# Nanobody substitutions against a Terrabacteria DNA-binding protein

A tyrosine in the target's C-terminal helix sits at the centre of this site, surrounded by hydrophobic side chains, several acidic residues and a glycine-rich loop. The target is a DNA-binding protein from the Terrabacteria group, or possibly one domain of it, and the binder is a 123-residue nanobody. All structures and binding effects here are computed predictions, not laboratory measurements.

Target sequence: MGAFERPLTCKQISERTGGAISAEAVRSFCHRGPRNHPLPHVRTGRSGKYIHIRPSVFDAWYEEEERRIAG

Starting nanobody: QVQLQESGGGLVQAGGSLRLSCTASGRTFSYLTMGWFRQAPGKDREFVAAISASGSITDNAGSVKGRFTISRDNAKNTVYLQMNSLKPEDTAVYYCAAQPFFYGRPSEYYNYWGQGTQVTVSS

Predicted starting complex, target first:
Amino acid sequence: MGAFERPLTCKQISERTGGAISAEAVRSFCHRGPRNHPLPHVRTGRSGKYIHIRPSVFDAWYEEEERRIAG
Amino acid sequence: QVQLQESGGGLVQAGGSLRLSCTASGRTFSYLTMGWFRQAPGKDREFVAAISASGSITDNAGSVKGRFTISRDNAKNTVYLQMNSLKPEDTAVYYCAAQPFFYGRPSEYYNYWGQGTQVTVSS
């Protein structure tokens, strides 16, 4: 078993938070401009239509966003 | 989706100590800022303390600073309020509450609420 981490959809990220963060909110974080602390993600599928985020990336981003908002 | 249950309230003499607990159901706890509010009879609900999801940021109301300590144990889905040097003015129903991120003190930012636990401090 390697250290590979399965990427999750925005809906699955939302489910990971128990709905505290909606799937639409997760998607919105991904669409932020580069200077507005965007959620790192990859686009997959034929047209790059699908957004995937590794859980560890989301958790690290969330902690940083907490500090950014608290300010 | 998140259910919060407070415990640990009761009657205590002025100068005494009490520890409140609030347990959350489900997996959401580690993504939630947890807070404590209190409401005395005839008064507005007021902010007491909050702790960020990671536990790295805490905020305490001025009236309890140095006397109350908020902490959390994410493995147990539990937030604590250690209340020392209690005064009769601390008498209130204490509510556990939760919000995503750490938007601020106003109760309007908190999406999830417990039912409250009574704390009574006698002189």
């Amino acid at each position: 078993m390697g250290a590979f981490e399965r990427p999750l959809t925005c809906k699955q990220i939302s489910e990971r938070t128990g709905g505290a963060i909606s799937a639409e909110a997760v998607r919105s974080f991904c669409h932020r401009g580069p200077r507005n602390h965007p959620l790192p993600h990859v686009r997959t599928g034929r047209s790059g239509k699908y957004i995937h985020i590794r859980p560890s990336v989301f958790d690290a981003w969330y902690e940083e966003e907490e500090r950014r908002i608290a300010g | 989706q998140v259910q919060l249950q407070e415990s640990g309230g009761g009657l205590v003499q002025a100068g005494g100590s009490l520890r409140l607990s609030c347990t959350a159901s489900g997996r959401t706890f580690s993504y939630l800022t947890m807070g404590w509010f209190r409401q005395a009879p005839g008064k507005d609900r007021e902010f007491v303390a909050a702790i960020s999801a990671s536990g790295s940021i805490t905020d305490n109301a001025g009236s309890v600073k140095g006397r109350f300590t908020i902490s959390r144990d994410n493995a147990k889905n539990t937030v604590y309020l250690q209340m020392n040097s209690l005064k009769p003015e601390d008498t209130a129903v204490y509510y556990c509450a939760a919000q995503p991120f750490f938007y601020g003190r106003p109760s309007e930012y908190y999406n999830y609420w417990g039912q409250g636990t009574q704390v009574t401090v006698s002189s």

Numbering is sequential along each chain and follows no antibody scheme. The central tyrosine is target Tyr62, which the starting binder contacts through Tyr31 in CDR1 and Phe101 in CDR3. Each mutant is compared with the parent sequence, meaning the best design so far.

## S52G

Introducing S52G into the binder lowers its predicted affinity. Binder Ser52, in CDR2, only grazes target Glu66, yet the mutant cannot be placed reliably on the target. Glycine may loosen the loop in this background, but so faint a contact explains little.

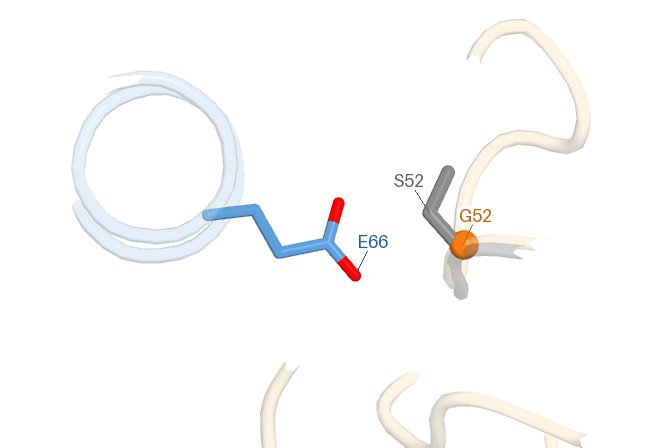
S52G overlaid on the parent pose near target Glu66, with the old side chain gray, the new one orange and target residues blue. Here and below, any dashes link polar atoms that lie close in one sampled model; the text goes by what most predictions agree on, which may be fewer bonds.

## P100Y

In this model, P100Y appears to leave the nanobody worse at binding. Binder Pro100, in CDR3, rests against target Ile21, and with tyrosine there the binding geometry becomes uncertain. Proline's small size or its restraint on the backbone could matter.

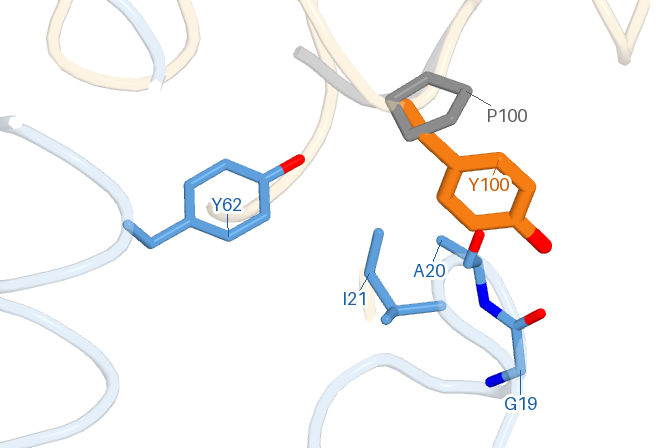
P100Y overlaid on the parent pose beside target Gly19, Ala20, Ile21 and Tyr62.

## S54N

What S54N produces is weaker predicted binding. Binder Ser54, in CDR2, lies against target Glu63. Asparagine is also polar, but the mutant has no dependable placement, so the contacts leave the loss unexplained.

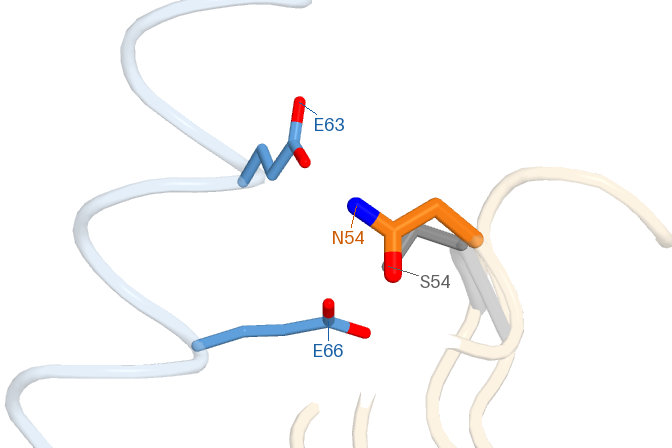
S54N overlaid on the parent pose near target Glu63 and Glu66.

## F102W

The prediction for F102W is reduced affinity. Binder Phe102, in CDR3, just brushes target Ile69 and Ala70. A larger ring could in principle cover more of them, but no convincing complex emerges.

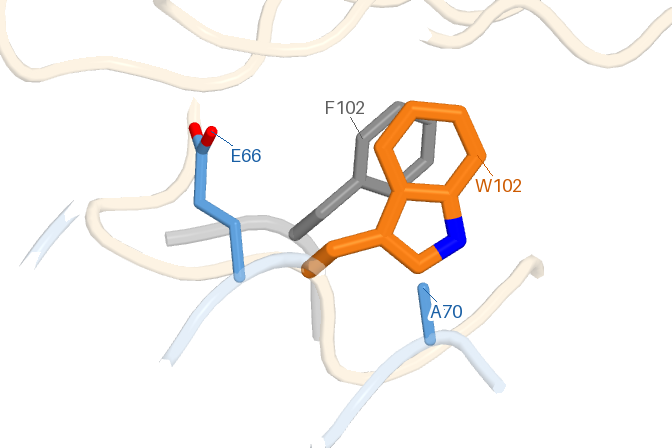
F102W with target Glu66 and Ala70.

## R27Y/Y103I

Introducing R27Y/Y103I decreases the computed affinity. In the parent sequence, Arg27 in CDR1 hardly reaches target Arg16, while Tyr103 in CDR3 leans on target Ile69. The mutant's position is unresolved, and neither substitution can be blamed separately.

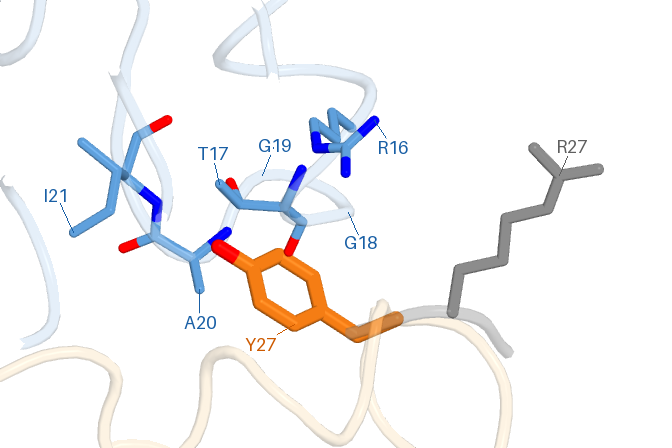
R27Y overlaid on the parent pose beside target Arg16 through Ile21.

## Y31N/S54N

In this model, Y31N/S54N appears to make a poorer binder. Binder Tyr31 hydrogen-bonds to target Arg16 and Asp59 and nestles against Thr17, Phe58 and Tyr62, while binder Ser54 meets target Glu63. No reliable arrangement replaces these contacts. Losing the ring is a plausible cause, although S54N is also unfavorable alone.

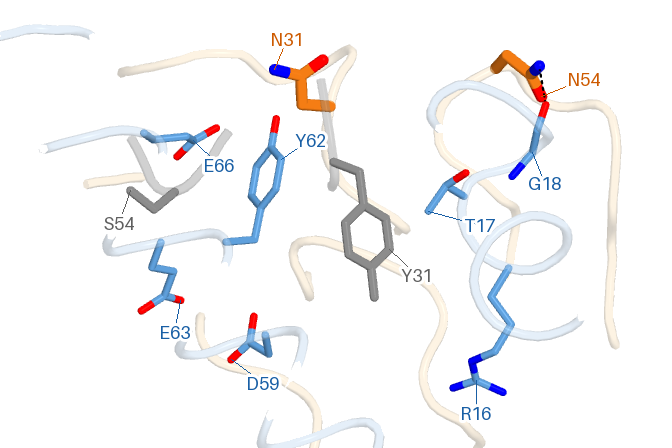
Y31N/S54N with target residues including Arg16, Asp59, Tyr62 and Glu63.

## F102I

What F102I yields is weaker modelled binding. The light contact of binder Phe102 with target Ile69 and Ala70 gives way to an uncertain complex. Since both tryptophan and isoleucine fare worse, hydrophobicity alone seems insufficient here.

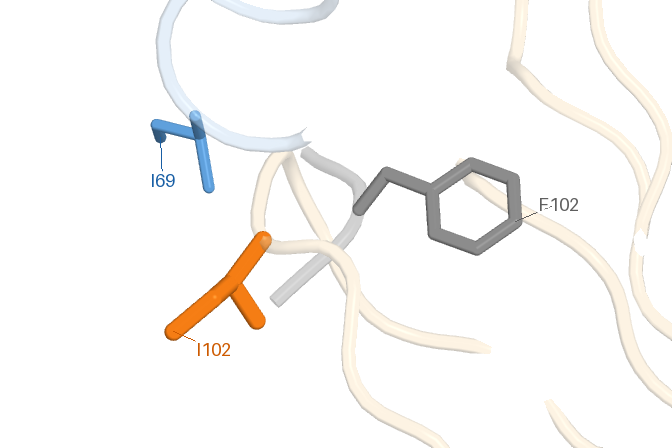
F102I overlaid on the parent pose beside target Ile69.

## Q99R/P100H

Q99R/P100H is predicted to be affinity-reducing. In CDR3, binder Gln99 has no persistent target contact and Pro100 touches target Ile21. The mutant finds no well-defined fit. This is consistent with a preference for proline, but Q99R may contribute. The starting nanobody remains the parent sequence.

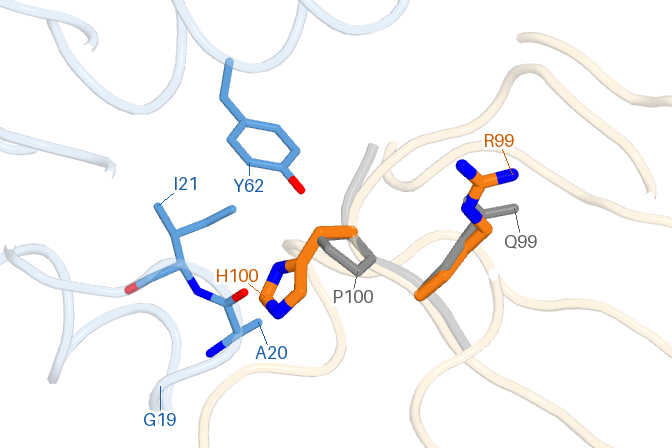
Q99R/P100H overlaid on the parent pose near target Gly19, Ala20, Ile21 and Tyr62.

## A53S

Introducing A53S greatly increases predicted affinity. Binder Ala53, in CDR2, hydrogen-bonds to target Glu66 through its backbone. Serine keeps that bond and adds one from its hydroxyl, a compact donor well suited to a carboxylate.

Elsewhere, binder Thr33 gains a hydrogen bond to the same glutamate, and binder Phe102 settles against target Ala70. The hydroxyl may therefore help seat the wider interface. A53S is carried forward.

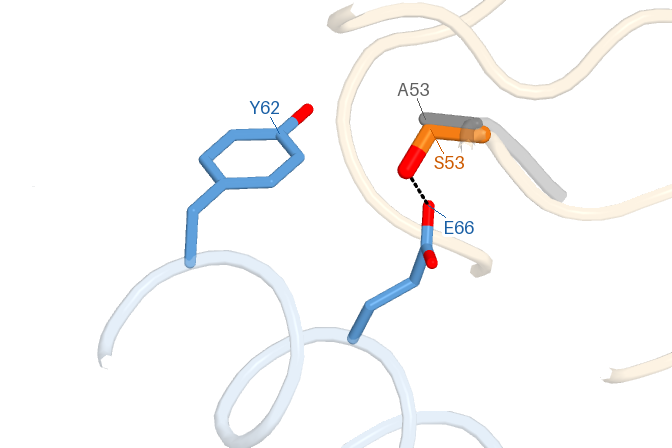
A53S with target Tyr62 and Glu66.

## R27W/S54F

In this model, R27W/S54F appears to weaken binding. Binder Arg27 sits close to the similarly charged target Arg16, and tryptophan replaces that pairing with a packing contact. Binder Ser54, which now hydrogen-bonds to target Glu63, becomes a phenylalanine that merely lies against it.

Binder Thr28 also gains contact with target Gly18, while binder Ser52 loses its packing against target Glu66. Putting a nonpolar ring beside a carboxylate may outweigh any relief from repulsion, but the substitutions are not tested separately.

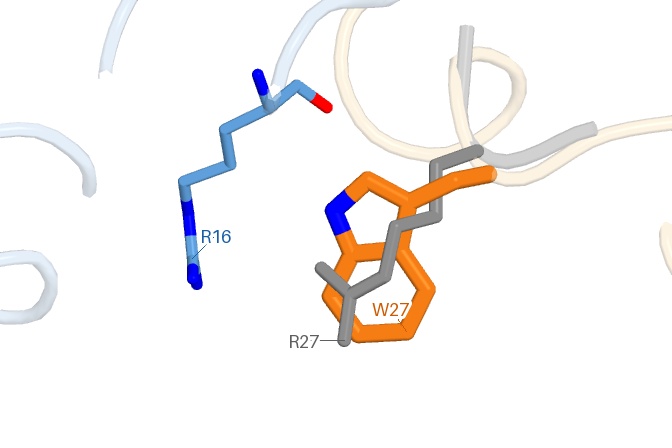
R27W beside target Arg16.

## S52G/S54R

What S52G/S54R produces is tighter predicted binding. Binder Ser52 rests against target Glu66, whereas glycine scarcely reaches it. At binder position 54, the hydrogen bond to target Glu63 gives way to an arginine that lies along Glu63 and bonds to the backbone of target Asp59. Binder Thr28 also picks up contact with target Gly18.

A long, positive side chain plausibly suits this acidic stretch. S52G alone is unfavorable in the starting nanobody, but the background now differs, so the credit belongs to the pair. Both join A53S in the parent sequence.

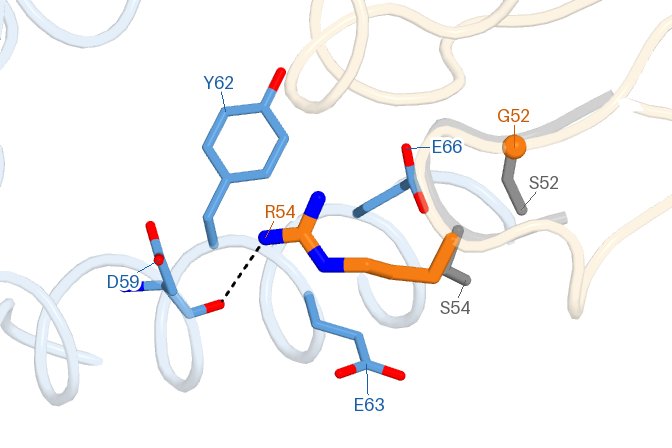
S52G/S54R with target Asp59, Tyr62, Glu63 and Glu66.

## Y31N

The prediction for Y31N is sharply reduced affinity. This time the change at binder Tyr31 is isolated, and again no trustworthy complex forms. Asparagine is probably too short to bridge target Arg16 and Asp59, and it has no ring to cover target Phe58 and Tyr62.

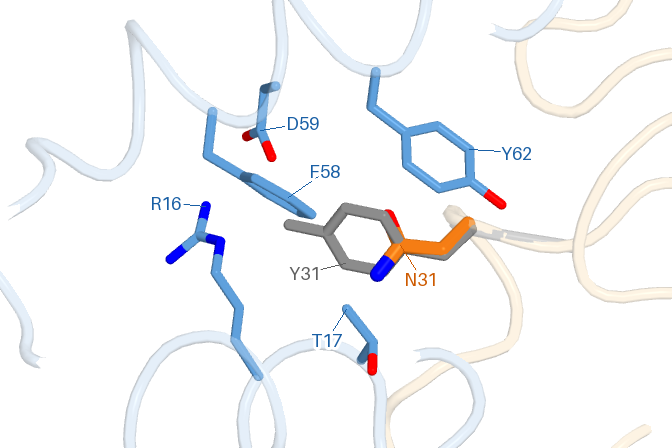
Y31N overlaid on the parent pose among target Arg16, Thr17, Phe58, Asp59 and Tyr62.

## F101D

Introducing F101D causes a large drop in computed affinity. Binder Phe101 fills a pocket lined by target Ile21, Phe29, Trp61, Tyr62, Glu65, Glu66 and Ile69. With aspartate, the nanobody has no clear seat. The likely cost is lost hydrophobic burial, perhaps compounded by a negative charge near the glutamates.

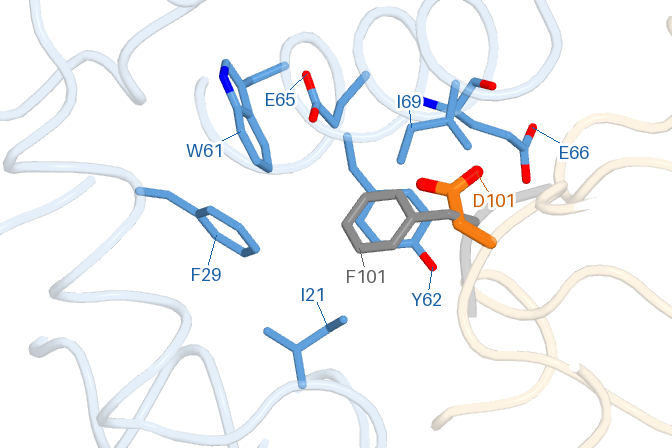
F101D overlaid on the parent pose among target residues including Ile21, Phe29, Trp61 and Tyr62.

## T28S

In this model, T28S appears to leave the nanobody better at binding. Binder Thr28, in CDR1, sits against target Thr17 and Gly18, whereas serine hydrogen-bonds to their backbone. Removing the methyl group may let the hydroxyl approach the main chain where the helix turns into a loop. T28S enters the parent sequence.

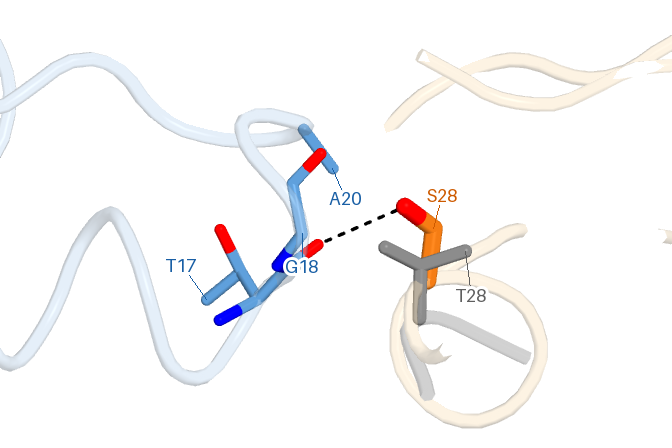
T28S with target Thr17, Gly18 and Ala20.

## F101N

What F101N gives is far weaker predicted binding. Unlike the pocket-filling phenylalanine, binder Asn101 makes no lasting target contact. Binder Pro100 gains a backbone hydrogen bond to target Tyr62, while binder Tyr31 loses its packing against target Arg16. Because neutral asparagine also fares badly, loss of the large hydrophobic ring explains both Phe101 mutants better than charge does.

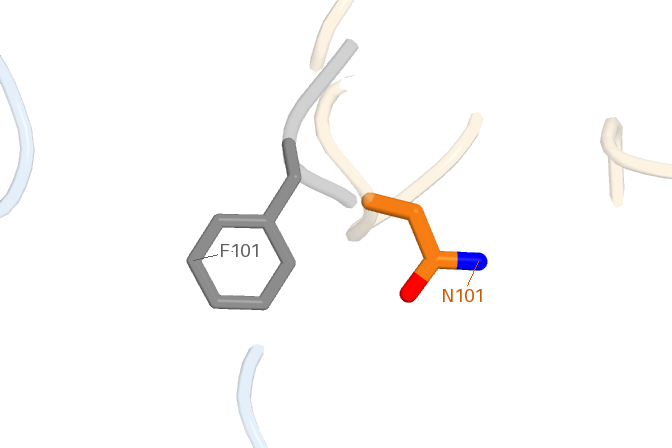
F101N, with the parent binder overlaid on the mutant's pose.

## S28T/R54N

S28T/R54N is predicted to be strongly affinity-reducing. Binder Thr28 touches target Thr17, Gly18 and Ala20 but lacks serine's hydrogen bonds to the target backbone. Binder Asn54 still meets target Glu63, without arginine's charge, and binder Arg27 loses its bond to the backbone of target Glu15. The T28S and S54N results suggest that both substitutions could contribute, though their shares are unknown.

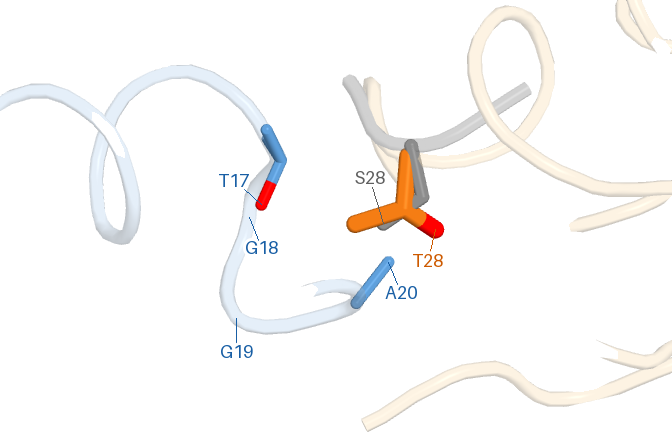
S28T with target Thr17, Gly18, Gly19 and Ala20.

## T28S/S52G/A53S/S54R and what the target wants

The best design overall carries T28S/S52G/A53S/S54R. It is predicted to bind far better than the starting nanobody, and its interface is modelled with confidence.

Final sequence: QVQLQESGGGLVQAGGSLRLSCTASGRSFSYLTMGWFRQAPGKDREFVAAIGSRGSITDNAGSVKGRFTISRDNAKNTVYLQMNSLKPEDTAVYYCAAQPFFYGRPSEYYNYWGQGTQVTVSS

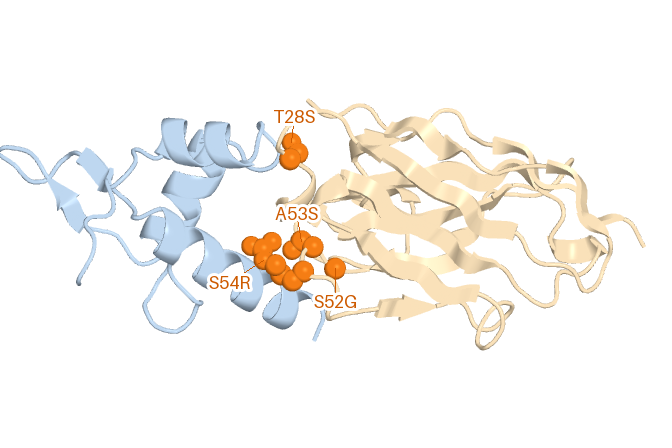
The final complex, with the target pale blue, the binder pale orange and side chains that differ from the start as orange spheres.

The predictions favor keeping the binder's aromatic anchors around target Tyr62: Phe101 in the hydrophobic pocket and Tyr31 bridging target Arg16 and Asp59. Around them, they favor small hydroxyl side chains, with binder Ser53 and Thr33 bonding to target Glu66 and binder Ser28 to the backbone of target Thr17 and Gly18. Binder Arg54, paired with Gly52, is favored beside target Glu63, although its bond to target Asp59 does not persist in the final model.

Above all, the predictions argue against short polar replacements for either anchor. Mutants with asparagine or phenylalanine at binder position 54 also fare worse. Binder Pro100, Phe102 and Tyr103 look best left alone, with the caveat that they are varied only in the starting background, and Tyr103 only alongside another substitution.